# Nanobody variants against acylphosphatase

Target, acylphosphatase from Pseudomonadota: MKSCRRCVISGRVQGVYFRQGTLEQAEKCGVKGWVRNLNNGDVECVICGDNEALEQLMTWLHQGPPSAHVVKMESSDIPWEEHTGFSIRR

Starting nanobody, numbered sequentially along the chain: ELQLVESGGGLVQAGGSLTVSCAASGRTISKSVMGWSRQAPGKERELVAVIYLLLDPYYADTVKGRFTISRDNAKNTLYLQMNSLKPEDTAMYYCAATKDPMTFEWYWGQGTQVTVSG

All structures and effects described here are model predictions, untested by experiment.

## CDR2 and its neighbouring loops

The first nanobody variant had serine in place of Leu55 in CDR2 and asparagine in place of Pro101 in CDR3. The starting design could not be placed reliably on the target, so none of its residues had assignable contacts. The pair was predicted to be harmful, and the placement stayed uncertain.

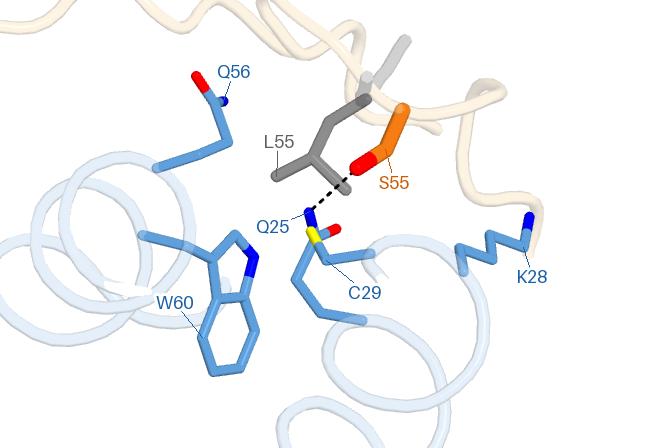
Serine (orange) in place of the binder's Leu55 (gray), with target residues including Lys28, Cys29 and Gln56 (blue). In every panel, a dashed line is a polar contact in that particular model; a bond that most other predictions lack is treated as absent in the text.

Phenylalanine in place of both Val33 in CDR1 and Leu54 in CDR2 was predicted to be damaging relative to the start. No dependable contacts emerged to explain why.

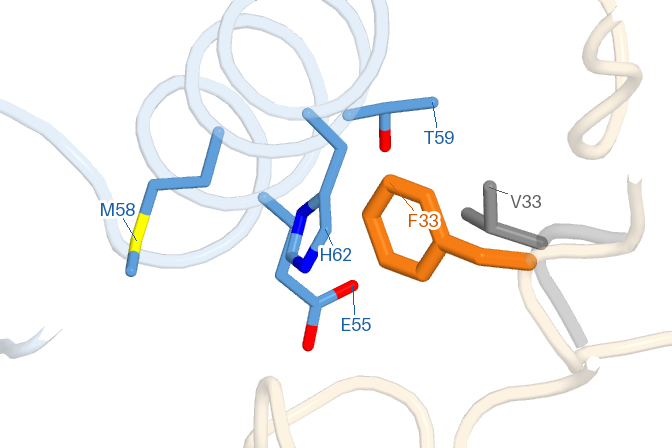
Overlay of phenylalanine in place of Val33, with the target's Glu55, Met58 and Thr59.

Within CDR2, lysine in place of Tyr52 came with glutamine in place of Leu53. The prediction was harmful, again without a clear binding mode. Both mutations made the loop more polar, possibly removing surface useful for packing.

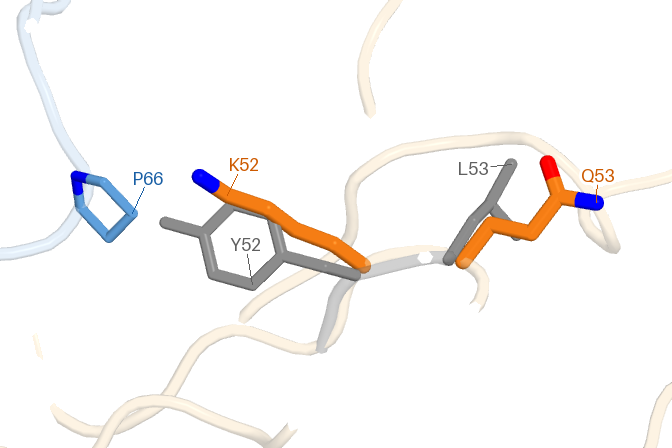
Overlay of lysine and glutamine in place of Tyr52 and Leu53, with the target's Pro66.

Lysine in place of Val33, on its own, was predicted to be damaging. A long, charged side chain may have suited this position poorly, though the complex was too uncertain to tell.

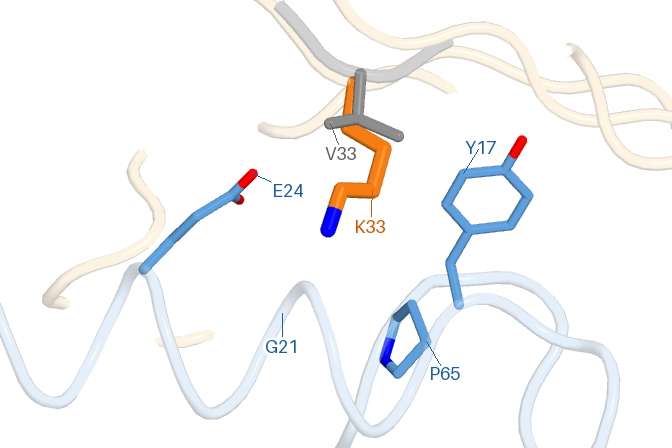
Overlay of lysine in place of Val33, with the target's Tyr17, Gly21 and Glu24.

Another variant combined tryptophan in place of Tyr52 with histidine in place of Leu53. It was predicted to be tolerated, about level with the start, and was not kept. It did adopt a defined pose: the tryptophan lay against the target's Gln56 and Trp60 and hydrogen-bonded to the Gln56 backbone, while the histidine's backbone also bonded to Gln56.

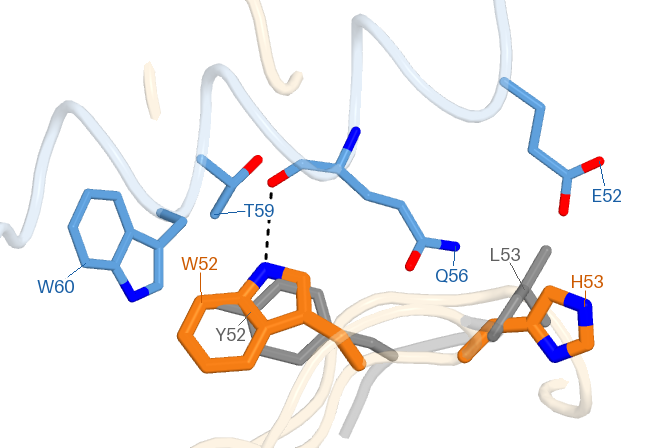
Tryptophan and histidine in place of Tyr52 and Leu53, with the target's Gln56, Thr59 and Trp60.

Threonine in place of Tyr52 was predicted to be harmful and gave no reliable pose. Together with the lysine and tryptophan variants, this suggested that position 52 needed a large aromatic side chain.

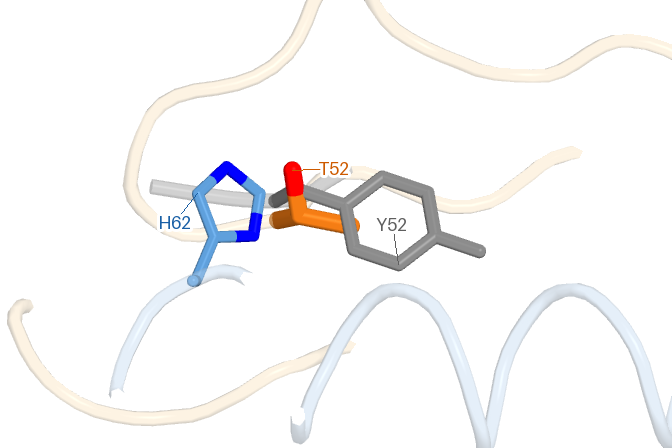
Overlay of threonine in place of Tyr52, with the target's His62.

Taken alone, phenylalanine in place of Leu54 was predicted to be harmless, with no gain and no settled placement, and was set aside. This pointed to Phe33 as the likelier liability in the earlier double mutation.

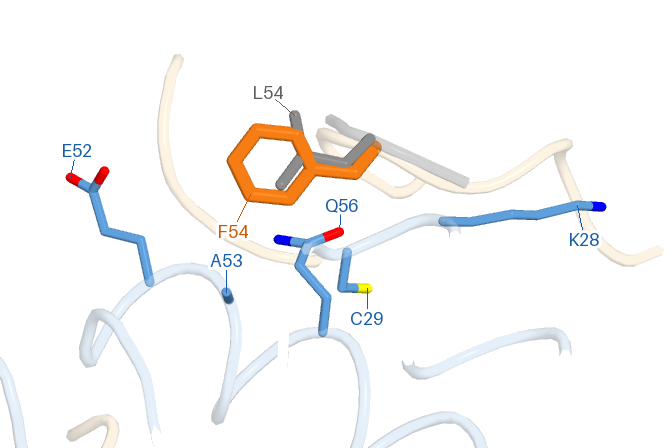
Phenylalanine in place of Leu54, with the target's Lys28, Cys29 and Gln56.

Histidine in place of Val33 was paired with tryptophan in place of Leu55, a combination predicted to be damaging. Both side chains grew, but without trustworthy contacts neither could be singled out.

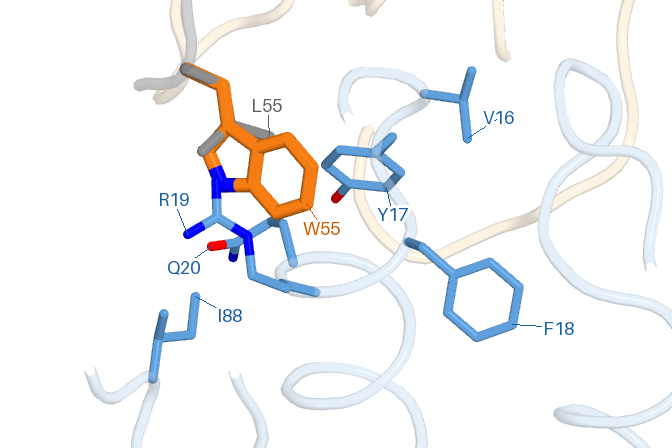
Overlay of tryptophan in place of Leu55, with the target's Tyr17, Phe18 and Arg19.

## The far end of CDR2, and CDR3

The starting design next received glutamine in place of Tyr58 in CDR2 and leucine in place of Thr98 in CDR3. This was predicted to be strongly advantageous, and the variant became the best design so far.

The nanobody now sat in a defined way along a target helix. Its Gln58 rested against the target's Gln63 and hydrogen-bonded both to that residue and to the backbone of Gly64, while its Leu98 met the target's Glu55. A flexible amide plausibly suited the exposed polar groups at the helix end, and leucine could cover the aliphatic part of the glutamate. How the two mutations shared the benefit was unresolved.

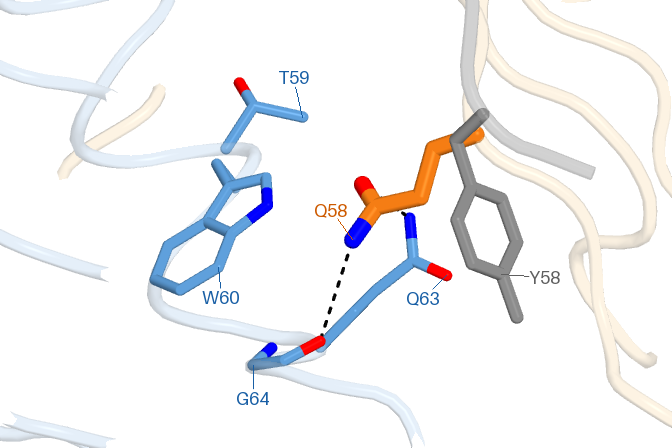
Glutamine in place of Tyr58, with the target's Trp60, Gln63 and Gly64.

To that design were added isoleucine in place of Leu54 and glutamate in place of Asp56, both in CDR2. Leu54 had touched the target's Cys29 and Gln56, bonding to the latter through its own backbone, and Asp56 had formed a salt bridge with the target's Lys28. The pair was predicted to be helpful and was carried forward.

Ile54 kept only the backbone bond, and Glu56 merely grazed Lys28. However, the binder's Leu55 gained a backbone hydrogen bond to the target's Gln56, and the binder's Gln58 reached the target's Trp60. A better-seated loop may have outweighed the lost salt bridge.

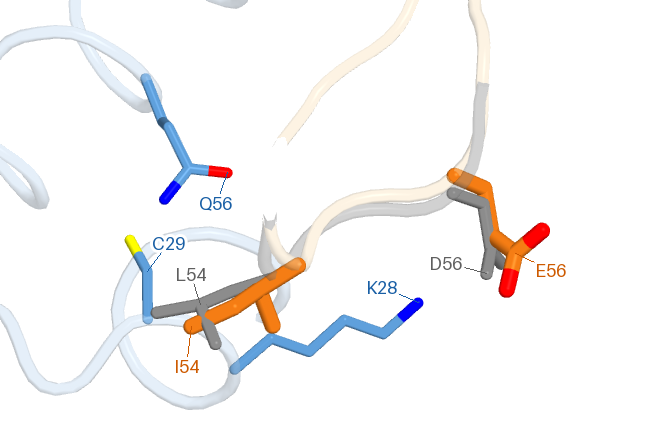
Isoleucine and glutamate in place of Leu54 and Asp56, with the target's Lys28, Cys29 and Gln56.

Histidine in place of Pro101 altered a CDR3 residue that lay against the target's Glu55 and Met58. It was predicted to be very harmful. Histidine kept both partners and some contacts formed elsewhere, but the binder's Val33 left the target's Gln56 and Thr59, and Leu55 left the target's Lys28. The rigid proline may have held CDR3 in a shape that let the other loops settle.

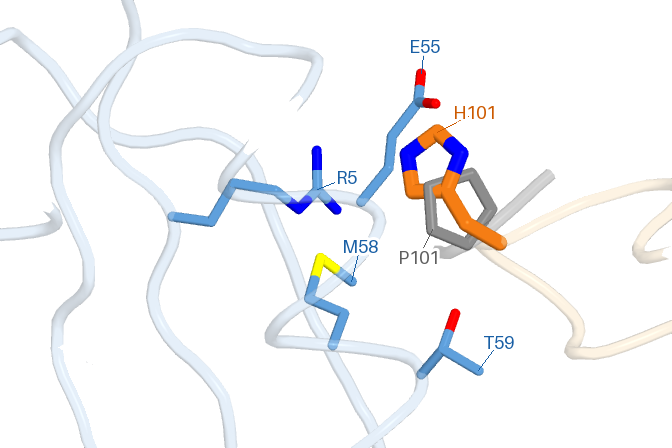
Histidine in place of Pro101, with the target's Arg5, Glu55 and Met58.

## CDR2 around the target's Gln56

One variant carried histidine in place of Tyr52 and tryptophan in place of Leu55. Tyr52 had covered the target's Gln56, Thr59 and Trp60 and hydrogen-bonded to the Trp60 backbone. Leu55 had nestled between two target helices, among Gln25, Lys28, Cys29 and Gln56. The predicted effect was severely damaging, and the defined pose disappeared. Shorter reach at 52, crowding at 55, or both could have been responsible.

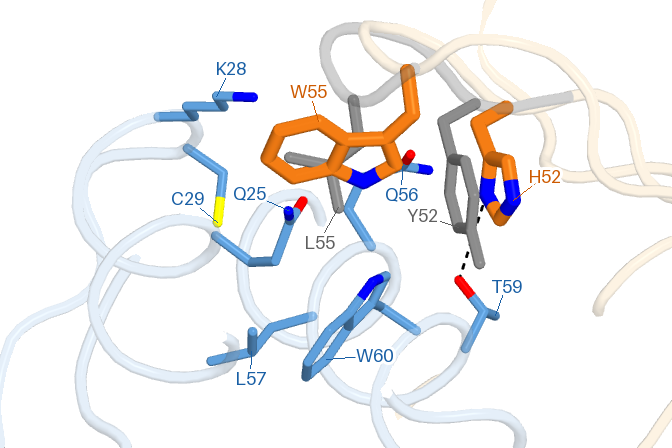
Histidine and tryptophan in place of Tyr52 and Leu55, with the target's Lys28, Gln56 and Trp60.

Arginine in place of Tyr52 changed only the residue facing the target's Gln56, Thr59 and Trp60. It was predicted to be very harmful, leaving no credible placement. A flexible, charged chain probably could not reproduce the ring's packing and hydrogen bond.

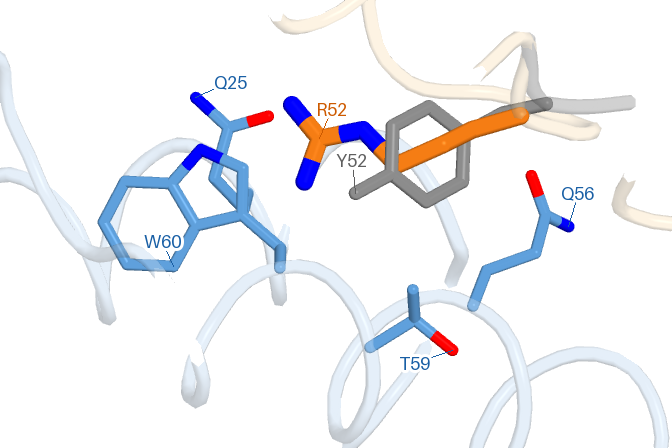
Overlay of arginine in place of Tyr52, with the target's Gln56, Thr59 and Trp60.

Proline in place of Leu53 replaced a residue that touched the target's Gln56 and bonded to it through the binder backbone. Predicted to be advantageous, it joined the best design so far. Proline, which lacks an amide hydrogen, kept the packing without the bond, and the binder's Val33 gained contact with the target's Glu55. The ring may have stiffened CDR2 in its binding shape.

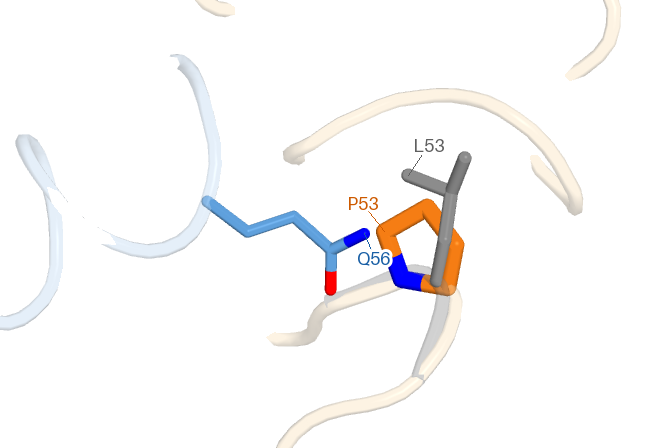
Proline in place of Leu53, with the target's Gln56.

## CDR3 and CDR2 along the target's helices

In CDR3, leucine in place of Phe104 removed a ring that leaned on the target's Thr59 and His62. The mutation was predicted to be tolerated, without benefit, and phenylalanine was retained. Leucine touched only His62, suggesting that the Thr59 contact was dispensable here.

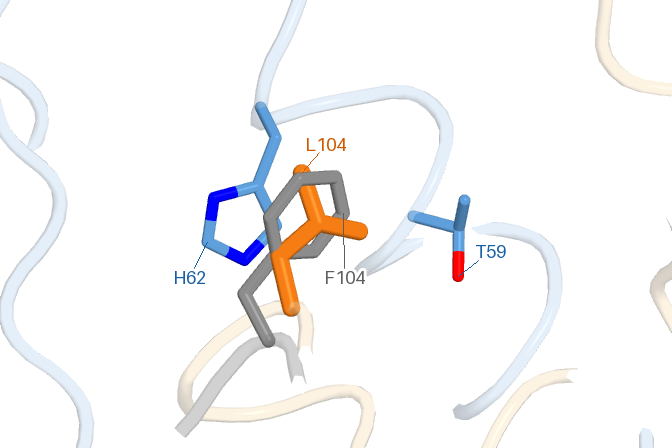
Leucine in place of Phe104, with the target's Thr59 and His62.

Valine in place of Tyr52 was combined with threonine in place of Leu98, a return to the starting residue. The tyrosine had spanned the target's Gln56, Thr59 and Trp60, and the leucine had met its Glu55. The pair was predicted to be highly damaging. No clear pose remained, perhaps because the shorter side chains offered too little packing against the helix.

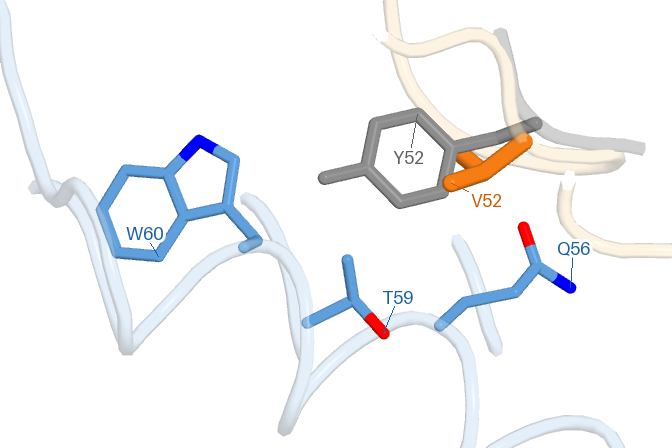
Overlay of valine in place of Tyr52, with the target's Gln56, Thr59 and Trp60.

Aspartate in place of Leu55 changed the side chain lying among the target's Gln25, Lys28, Cys29 and Gln56. The prediction was strongly harmful, and the placement became uncertain. Despite the nearby lysine, this niche seemed to favor hydrocarbon, probably because a carboxylate is costly to withdraw from water.

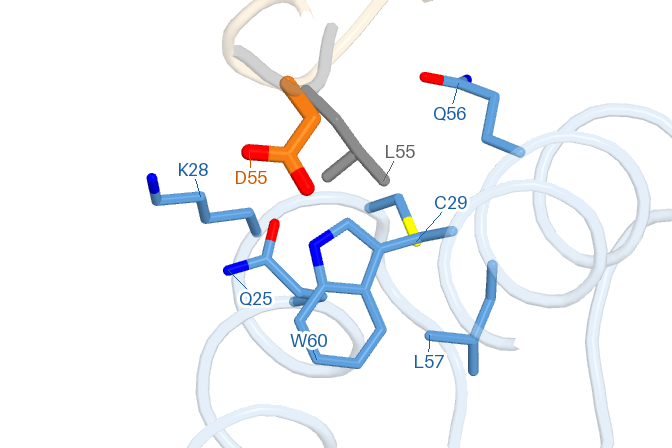
Overlay of aspartate in place of Leu55, with the target's Gln25, Lys28 and Cys29.

Phenylalanine in place of Tyr52 came with lysine in place of Leu98. The tyrosine had bonded to the target's Trp60 backbone, and the leucine had covered its Glu55. Together the mutations were predicted to be very damaging, with no dependable pose. The missing hydroxyl, the new charge, or both may have been at fault.

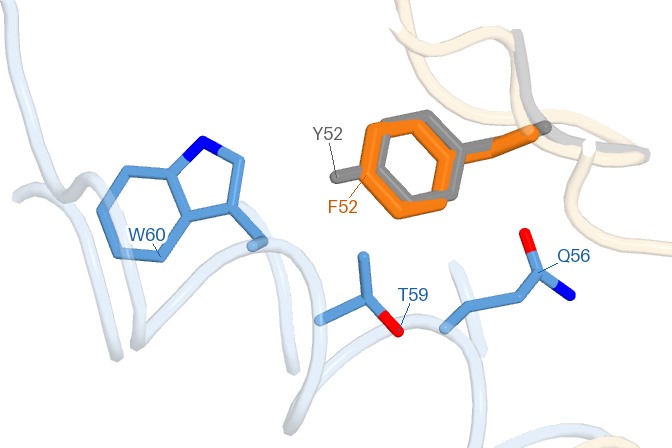
Overlay of phenylalanine in place of Tyr52, with the target's Gln56, Thr59 and Trp60.

Valine was put in place of both Tyr52 and Gln58. Each had hydrogen-bonded to the target's backbone at Trp60, and the glutamine also at Gly64. This was predicted to be severely harmful. Val52 touched only the target's Gln56 and Val58 only its Gln63, while the binder's Val33 and Leu55 also lost contacts. Short side chains unable to form hydrogen bonds probably loosened the hold on the helix end.

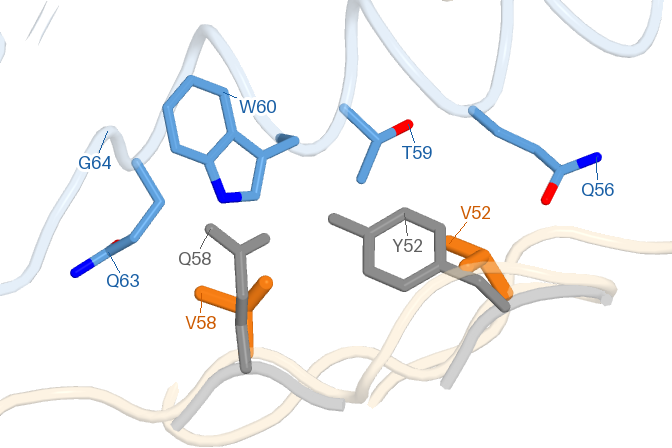
Valine in place of Tyr52 and Gln58, with the target's Gln56, Trp60, Gln63 and Gly64.

## The whole interface

The best design overall had proline in place of Leu53, isoleucine in place of Leu54, glutamate in place of Asp56, glutamine in place of Tyr58 and leucine in place of Thr98. Together these were predicted to be strongly advantageous over the start.

Final nanobody: ELQLVESGGGLVQAGGSLTVSCAASGRTISKSVMGWSRQAPGKERELVAVIYPILEPQYADTVKGRFTISRDNAKNTLYLQMNSLKPEDTAMYYCAALKDPMTFEWYWGQGTQVTVSG

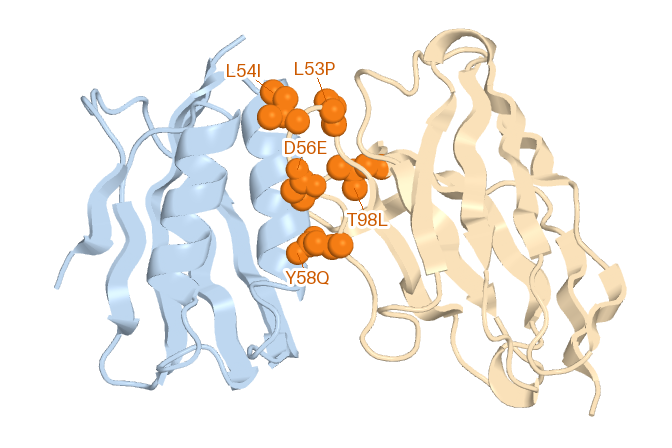
The final complex, with the target pale blue, the binder pale orange and side chains that differ from the start as orange spheres.

The predictions favored a binder that covered the target's helix from Glu55 to Gln63 and hydrogen-bonded to the backbone near its end. In CDR2, that meant tyrosine at 52, a rigid proline at 53, leucine at 55 between the helices, and backbone bonds from 54 and 55 to the target's Gln56. Glutamine at 58 and leucine at 98 were favored as a pair.

Elsewhere in the binder, the models preferred a small valine at 33 and proline at 101, and accepted phenylalanine or leucine at 104. Tyr59, Met102 and Trp106 also met the target, the methionine reaching its strands, but were never varied.

The predictions argued against charged replacements at binder positions 33, 52 and 55, extra bulk at 33, small side chains at 52 and histidine at 101. Close packing and loop shape appeared to matter more than a salt bridge to the target's Lys28.